Interviewer: What chemical problem does this site pose?

Designer: The target, a probable molybdenum cofactor guanylyltransferase from the Bacteroidota/Chlorobiota group, offers an exposed strand edge among prolines, aromatic rings and charged side chains. A binder has to meet its backbone hydrogen-bonding groups while fitting that mixed surface. All structures and outcomes here are computed, and none has been tested experimentally.

Interviewer: The target sequence is: MSPPNADLTALLLAGGRSRRFGTDKARAVVDGTPMLRRVYETARALTPHVLLSVRAEGDFYFDLVPPEVPRLLDPVPDAGPLAGLVAGLRAARTPWLLALACDLPFLNEATLRGLLAACSPDVDAVVPVTSDGRRQPLCALYRVETVRPVAEARLAAGGHALQALLDRLSVTTLPVPDAPLRNINTPDDLLLGHVGPERHIPGGRPSARD

And the starting 64-residue minibinder is: MTKKEQIKEHYKKFMELVEKYVEDEELLEKATLEIEIDPDKGTLFTLKFADGGQMIAFFKFKKN

Structure prediction before any mutation:
Amino acid sequence: MSPPNADLTALLLAGGRSRRFGTDKARAVVDGTPMLRRVYETARALTPHVLLSVRAEGDFYFDLVPPEVPRLLDPVPDAGPLAGLVAGLRAARTPWLLALACDLPFLNEATLRGLLAACSPDVDAVVPVTSDGRRQPLCALYRVETVRPVAEARLAAGGHALQALLDRLSVTTLPVPDAPLRNINTPDDLLLGHVGPERHIPGGRPSARD
Amino acid sequence: MTKKEQIKEHYKKFMELVEKYVEDEELLEKATLEIEIDPDKGTLFTLKFADGGQMIAFFKFKKN
């Protein structure tokens, strides 16, 4: 029913290191599709304006995300997800930026449209909260005009923590089901995630990717 | 479409991305643009900003 949202830019964050995963987790296959491709497809359903944050010495994923989608490199390499968020906030010309980590392969349109529905001129960010009470800043909407200067100031001061960024913003939180926001951070998460809800100690196994 | 015509079209498309995503004229005034042509694959554009940030896009040649 709704056309793609011209007032929204999606930023896919693929510049993180895959240290625990042992291989590039953005390429790990979930239900037949690489994780980054799954997140891209979900974002593209909401907006034609997509940006991809990558590392200079890493993969640019020209085979997974259309190569004409701009890749952004951070001004400060290895400064964590805040640096990627700042790069996206600087590039976005829409009122809102949707920031998405690449390790959310079960994310769906319904969850994201629920977040979009909570956007208002009175808040800086719309952030989901899972059943454990944790805010999810890497699956969240940021008002570009108001968040950009705050995020830039924190990055310039050497800050990295996104929860600390949220503490300086006017935030609407929304409870969301845990399943769409389940992270895949280790190869064991791929094996155990199809068994049911449970927590297991991650192993250092190679990726389940073929 | 000839390779020359495709490169011209790729440049036009990249400049559309610059118009869309690079709002800060001061940042753009100090930027450099690098263009790399892979004869078999396409055209790579790298826009490098003075602060160390970059915007990169690649446009594939059409197969004949």
């Amino acid at each position: 029913m709704s056309p793609p949202n011209a007032d929204l830019t999606a930023l896919l964050l693929a510049g993180g290191r895959s240290r625990r995963f042992g291989t590039d987790k953005a390429r790990a296959v979930v239900d037949g599709t690489p994780m980054l491709r799954r997140v891209y497809e979900t974002a593209r359903a909401l907006t034609p304006h997509v940006l991809l944050s990558v590392r200079a010495e890493g993969d640019f994923y020209f085979d997974l995300v259309p190569p004409e989608v701009p890749r952004l490199l951070d001004p400060v390499p290895d400064a964590g997800p805040l640096a990627g968020l700042v790069a996206g906030l600087r590039a976005a010309r829409t009122p809102w930026l949707l920031a998405l980590a690449c390790d959310l392969p079960f994310l769906n349109e319904a969850t994201l449209r629920g977040l979009l529905a909570a956007c208002s001129p009175d808040v800086d960010a719309v952030v989901p909260v899972t059943s454990d009470g944790r805010r999810q800043p890497l699956c969240a909407l940021y008002r570009v005009e108001t968040v950009r200067p705050v995020a830039e100031a924190r990055l310039a001061a050497g800050g990295h923590a996104l929860q600390a960024l949220l503490d300086r913003l006017s935030v609407t939180t929304l409870p969301v089901p845990d399943a769409p926001l389940r992270n895949i951070n280790t190869p064991d998460d791929l094996l155990l995630g199809h068994v049911g809800p449970e927590r297991h100690i991650p192993g250092g196994r190679p990726s389940a990717r073929d | 479409m000839t390779k020359k015509e495709q490169i011209k079209e790729h440049y036009k498309k990249f400049m559309e991305l610059v118009e869309k995503y690079v709002e800060d004229e001061e940042l753009l005034e100090k930027a450099t643009l690098e263009i790399e042509i892979d004869p078999d694959k396409g055209t790579l554009f790298t826009l490098k900003f003075a602060d160390g940030g970059q915007m990169i896009a690649f446009f594939k040649f059409k197969k004949n």

How do they meet?

Designer: The binder's third strand runs along the target, with Gln54, Ile56 and Phe58 making backbone hydrogen bonds to target Leu73, Arg71, Pro67 and Glu68. The binder's first helix lies against target His49, Leu51, Pro70 and Ala91. Each candidate is made from the running best and compared with it.

Interviewer: What does E23G do, in the loop after that helix?

Designer: The predicted effect is positive, and this becomes the running best. Binder Glu23 rests against target Arg93, whereas glycine hardly reaches it. Less contact does not explain a gain, but glycine's backbone freedom may suit the loop.

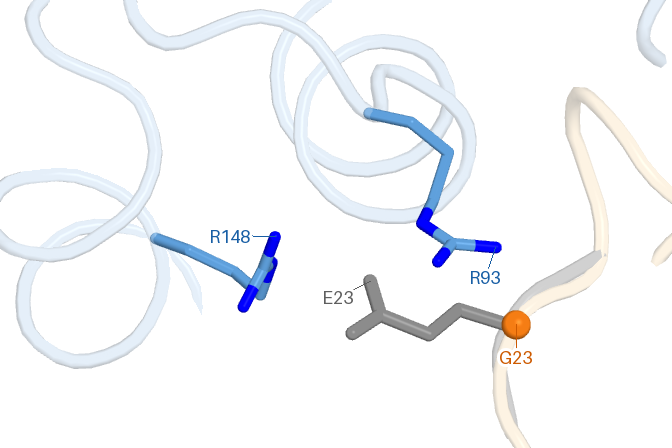
E23G near target Arg93 and Arg148, with the old side chain in gray, the new in orange and target residues in blue. Each close-up shows one of several predicted models, with close polar atoms joined by dashes; the text goes by what most predictions agree on, which may be fewer bonds.

Interviewer: And L27E together with A57S?

Designer: The calculation favors the pair, so both are carried forward. Binder position 27, in a loop, has no lasting target contact either way. On the third strand, Ser57 keeps alanine's contact with target Glu68 and adds a hydrogen bond to its backbone. That bond plausibly helps, although neither mutation is tried alone.

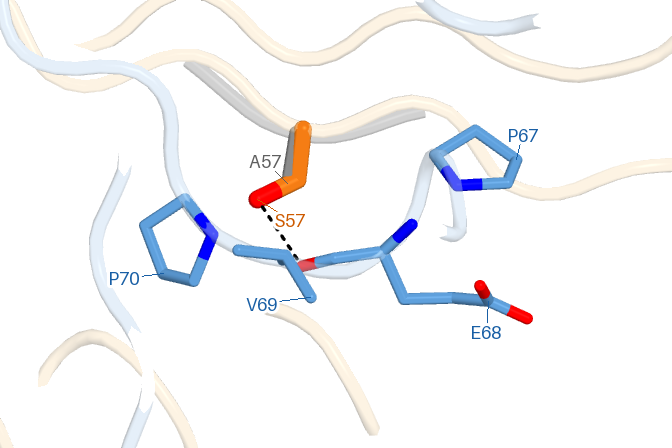
A57S beside target Pro67, Glu68, Val69 and Pro70.

Interviewer: What happens at that same position with S57Y?

Designer: It is predicted to destabilize the complex greatly. No reliable binding arrangement emerges, so the new contacts cannot be read. Serine's hydroxyl sits close to the main chain and reaches the backbone of target Glu68. Tyrosine carries its hydroxyl beyond a ring that probably has no room here.

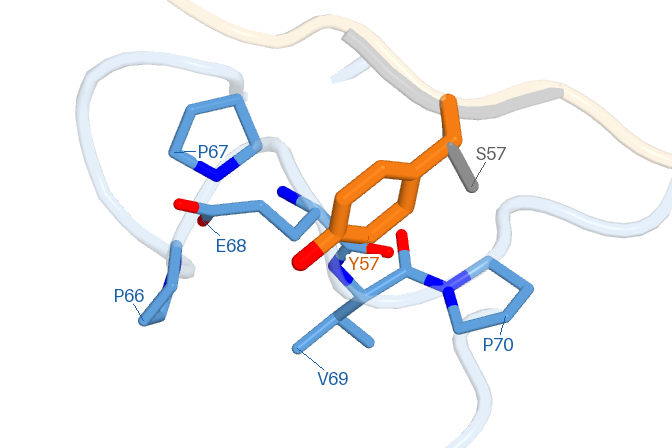
S57Y with target residues Pro66 through Pro70.

Interviewer: How about Y21Q, in the first helix?

Designer: That is strongly disfavored by the calculation, and the binder's placement becomes uncertain. Its Tyr21 lies against target Leu51, Pro70 and Ala91, a nonpolar patch. A flexible, polar glutamine presumably covers that surface less well than a broad ring.

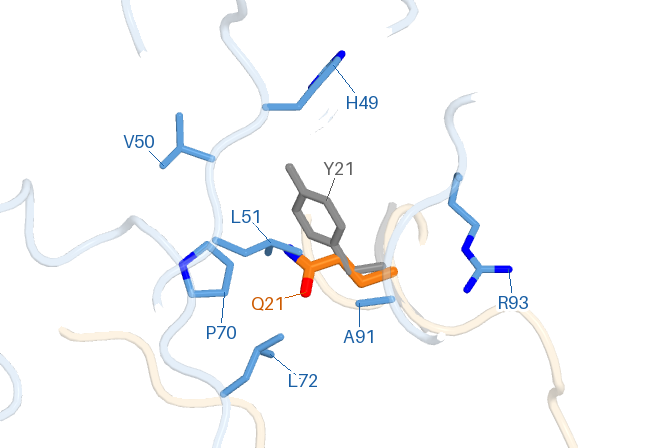
Y21Q among target His49, Leu51, Pro70 and Ala91.

Interviewer: What comes of combining I56E and S57L on the third strand?

Designer: The predicted effect is strongly negative. Binder Ile56 nestles against target Phe60 and Leu73, where glutamate would bring a charge into greasy surroundings. Leucine at 57 gives up the hydroxyl and adds bulk. Either could be responsible, and there is no dependable model of the complex to inspect.

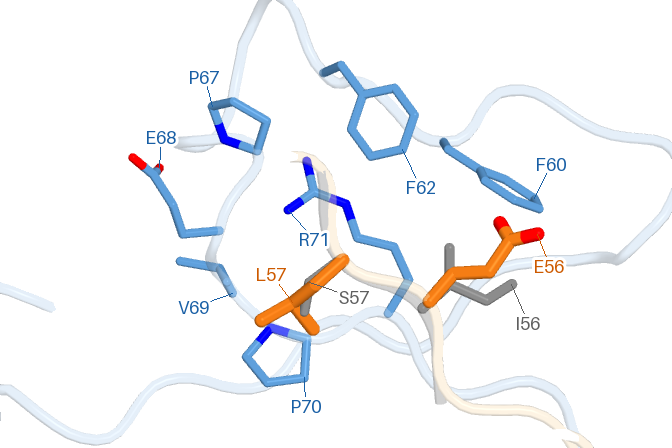
I56E and S57L near target Phe60, Phe62, Glu68 and Arg71.

Interviewer: And if Q54F accompanies S57I?

Designer: The calculation disfavors this heavily, finding no convincing fit. Binder Gln54 touches target Leu73 and pairs with its backbone. Phenylalanine could in principle do both, but isoleucine at 57 cannot replace serine's side-chain hydrogen bond. The result therefore says little about Phe54 itself.

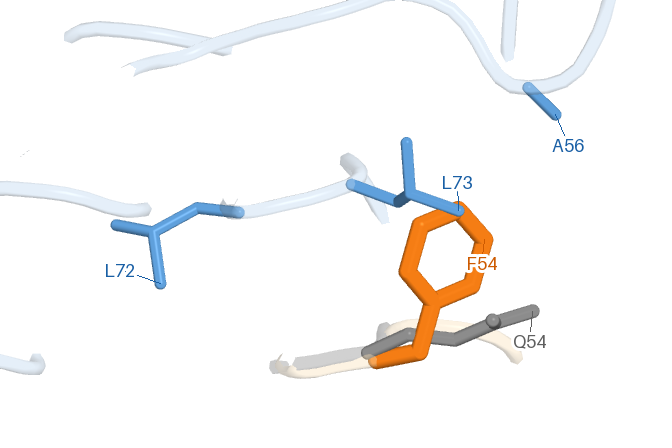
Q54F beside target Ala56, Leu72 and Leu73.

Interviewer: What about Y21L with M55Q, one in the helix and one in the strand?

Designer: Together they are predicted to destabilize the complex severely, leaving its geometry unresolved. Binder Tyr21 and Met55 both touch target Pro70, and Met55 also meets Leu72. Trading the ring for leucine and methionine for a polar amide may weaken this shared nonpolar cluster from both sides.

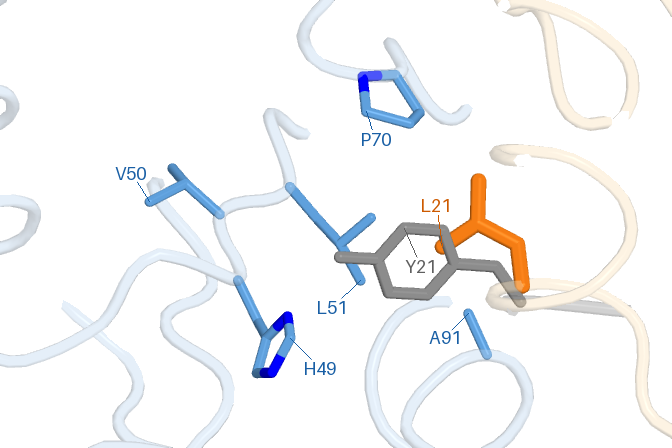
Y21L facing target Leu51, Pro70 and Ala91.

Interviewer: How do the neighboring mutations K20P and Y21H fare?

Designer: Their predicted effect is large and negative. Binder Pro20 makes a backbone hydrogen bond with target Arg93 in place of lysine's contact with His49. His21 keeps target Leu51 and Ala91, even bonding to the latter's backbone, but loses Pro70. Elsewhere, binder Leu44 leaves target Phe62 and binder Asp51 leaves Pro75. The new hydrogen bonds apparently cannot repay the lost packing, and proline may also distort the helix.

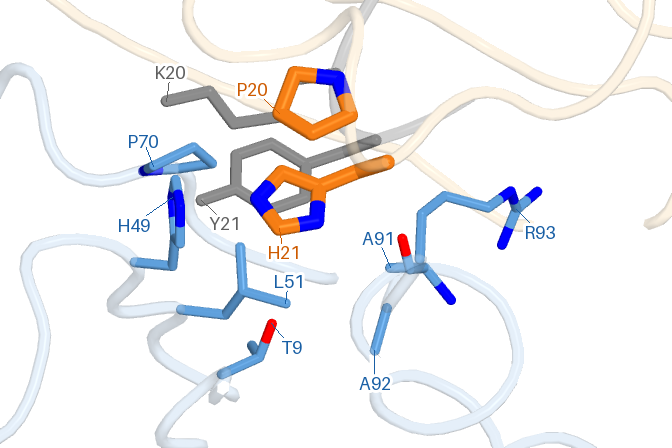
K20P and Y21H near target His49, Leu51, Pro70, Ala91 and Arg93.

Interviewer: What follows from G23S plus L44I?

Designer: This candidate is strongly disfavored, and the binder shifts on the target. Ser23 restores contact with target Arg93, while Ile44, on the second strand, fails to hold leucine's contact with target Phe62. Lost loop freedom or isoleucine's different branching might cause the shift, but the pair does not separate them.

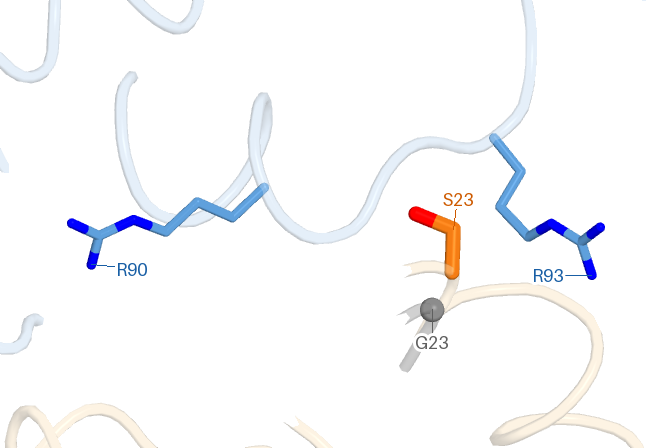
G23S near target Arg90 and Arg93.

Interviewer: And K20D with Y21F, back in the helix?

Designer: The predicted effect is negative, though milder than with the other helix mutations so far. Binder Phe21 preserves tyrosine's contacts and adds target His49, but the shorter Asp20 only grazes His49, Ala91 and Arg93. Binder Glu19 gains a backbone hydrogen bond to target Arg93, while binder Leu44 loses Phe62. Keeping a similar ring may limit the damage, which cannot be assigned to the missing hydroxyl alone.

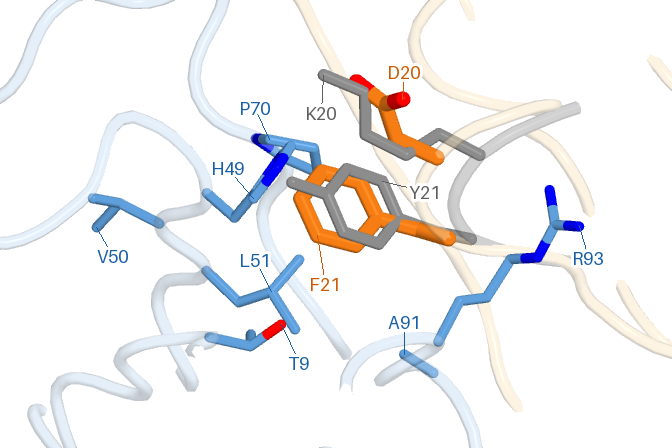
K20D and Y21F near target His49, Leu51, Pro70, Ala91 and Arg93.

Interviewer: What does the calculation make of K12E with S57P?

Designer: It disfavors them sharply and cannot place the binder with confidence. Binder Lys12, in the helix, has no persistent target contact, so suspicion falls on Pro57. Proline removes the hydroxyl that bonds to target Glu68, as well as a backbone NH in the middle of the strand. An indirect effect of the charge reversal remains possible.

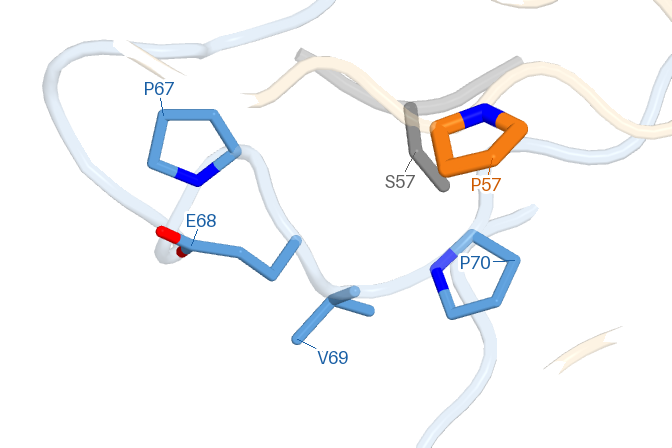
S57P alongside target Pro67, Glu68, Val69 and Pro70.

Interviewer: How does I56D do when paired with F59I?

Designer: A large destabilization of the complex is predicted, with no trustworthy arrangement. Aspartate at binder position 56 would put a charge by target Phe60 and Leu73, while isoleucine at 59 removes the ring lying against target Glu68.

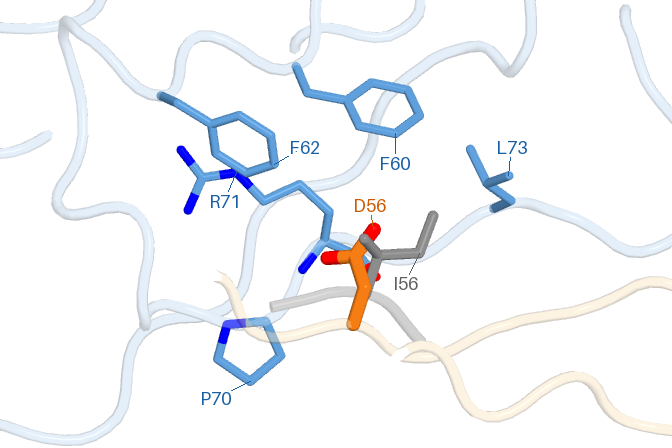
I56D among target Phe60, Phe62, Pro70, Arg71 and Leu73.

Interviewer: And I56D alone?

Designer: The predicted effect is again strongly negative, so this mutation suffices without F59I. The binder once more lacks a clear placement. Aspartate could still supply the backbone bond to target Arg71, which suggests the trouble is its side chain. A carboxylate is costly to strip of water and replaces little of isoleucine's nonpolar packing.

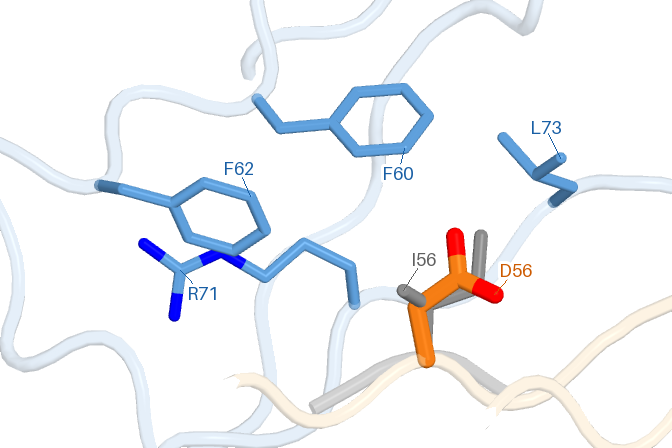
I56D facing target Phe60, Phe62, Arg71 and Leu73.

Interviewer: What about K60P, farther along the strand?

Designer: It is predicted to stabilize the complex and joins the running best. Lysine and proline both lie against target Pro67, so the contacts alone offer no explanation. Position 60 is beyond the stretch that pairs with the target's backbone, and proline may usefully stiffen the chain there.

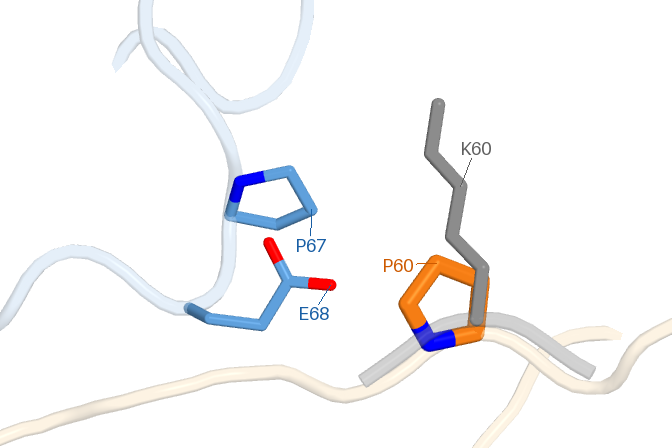
K60P next to target Pro67 and Glu68.

Interviewer: And Y21W combined with L44E?

Designer: The calculation comes down heavily against them. Binder Trp21 keeps target Leu51 and Pro70, adds Thr9, His49, Val50 and a backbone bond to Arg93, but loses Ala91. Glu44 has no steady contact where leucine just brushed target Phe62. Binder Leu17 moves from target Pro70 to Glu68, and binder Phe59 gains Pro67. Meanwhile, binder Asp51 loses target Pro75 and Ser57 loses its bond to Glu68. The larger ring may force this rearrangement, though the new charge could contribute.

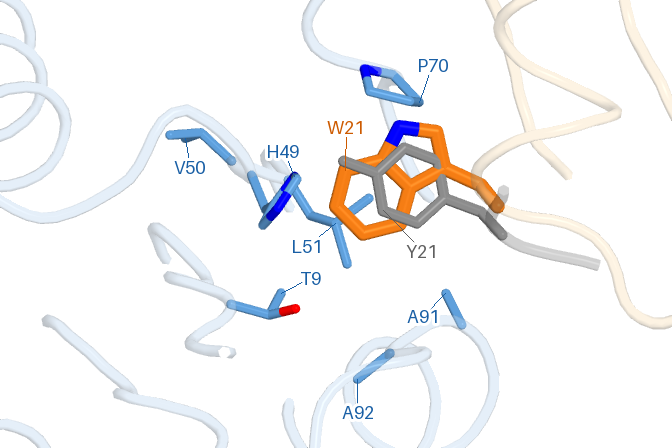
Y21W among target Thr9, His49, Val50, Leu51, Pro70 and Ala91.

Interviewer: Which design is best overall?

Designer: The one carrying E23G, L27E, A57S and K60P. The calculation favors it greatly over the start and models its interface with confidence.

Its sequence is: MTKKEQIKEHYKKFMELVEKYVGDEEELEKATLEIEIDPDKGTLFTLKFADGGQMISFFPFKKN

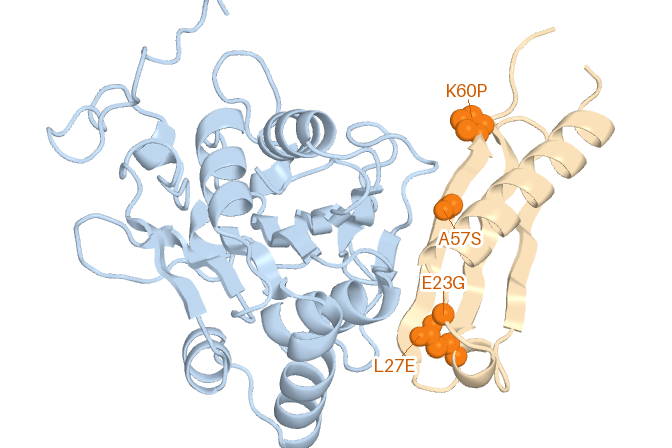
The whole final complex, with the target in pale blue, the binder in pale orange and side chains that differ from the start as orange spheres.

Interviewer: So what does this target want from a binder?

Designer: The predictions favor a strand paired with the target's backbone through binder positions 54, 56 and 58, supported by nonpolar packing. That means Ile56 against target Phe60 and Leu73, Phe58 against Phe62 and Pro67, and Met55 against Pro70 and Leu72. From the helix, Tyr21 covers target Leu51, Pro70 and Ala91, and no candidate replacing it does as well. Binder Leu17, Lys20 and the salt bridge from Asp51 to target Arg90 remain, though none is tested alone.

The calculations also favor a small residue at binder position 57, with serine able to bond to target Glu68, plus glycine at 23 and proline at 60. They argue against an acid at 56, bulk or proline at 57, and trading established packing around position 21 for new contacts.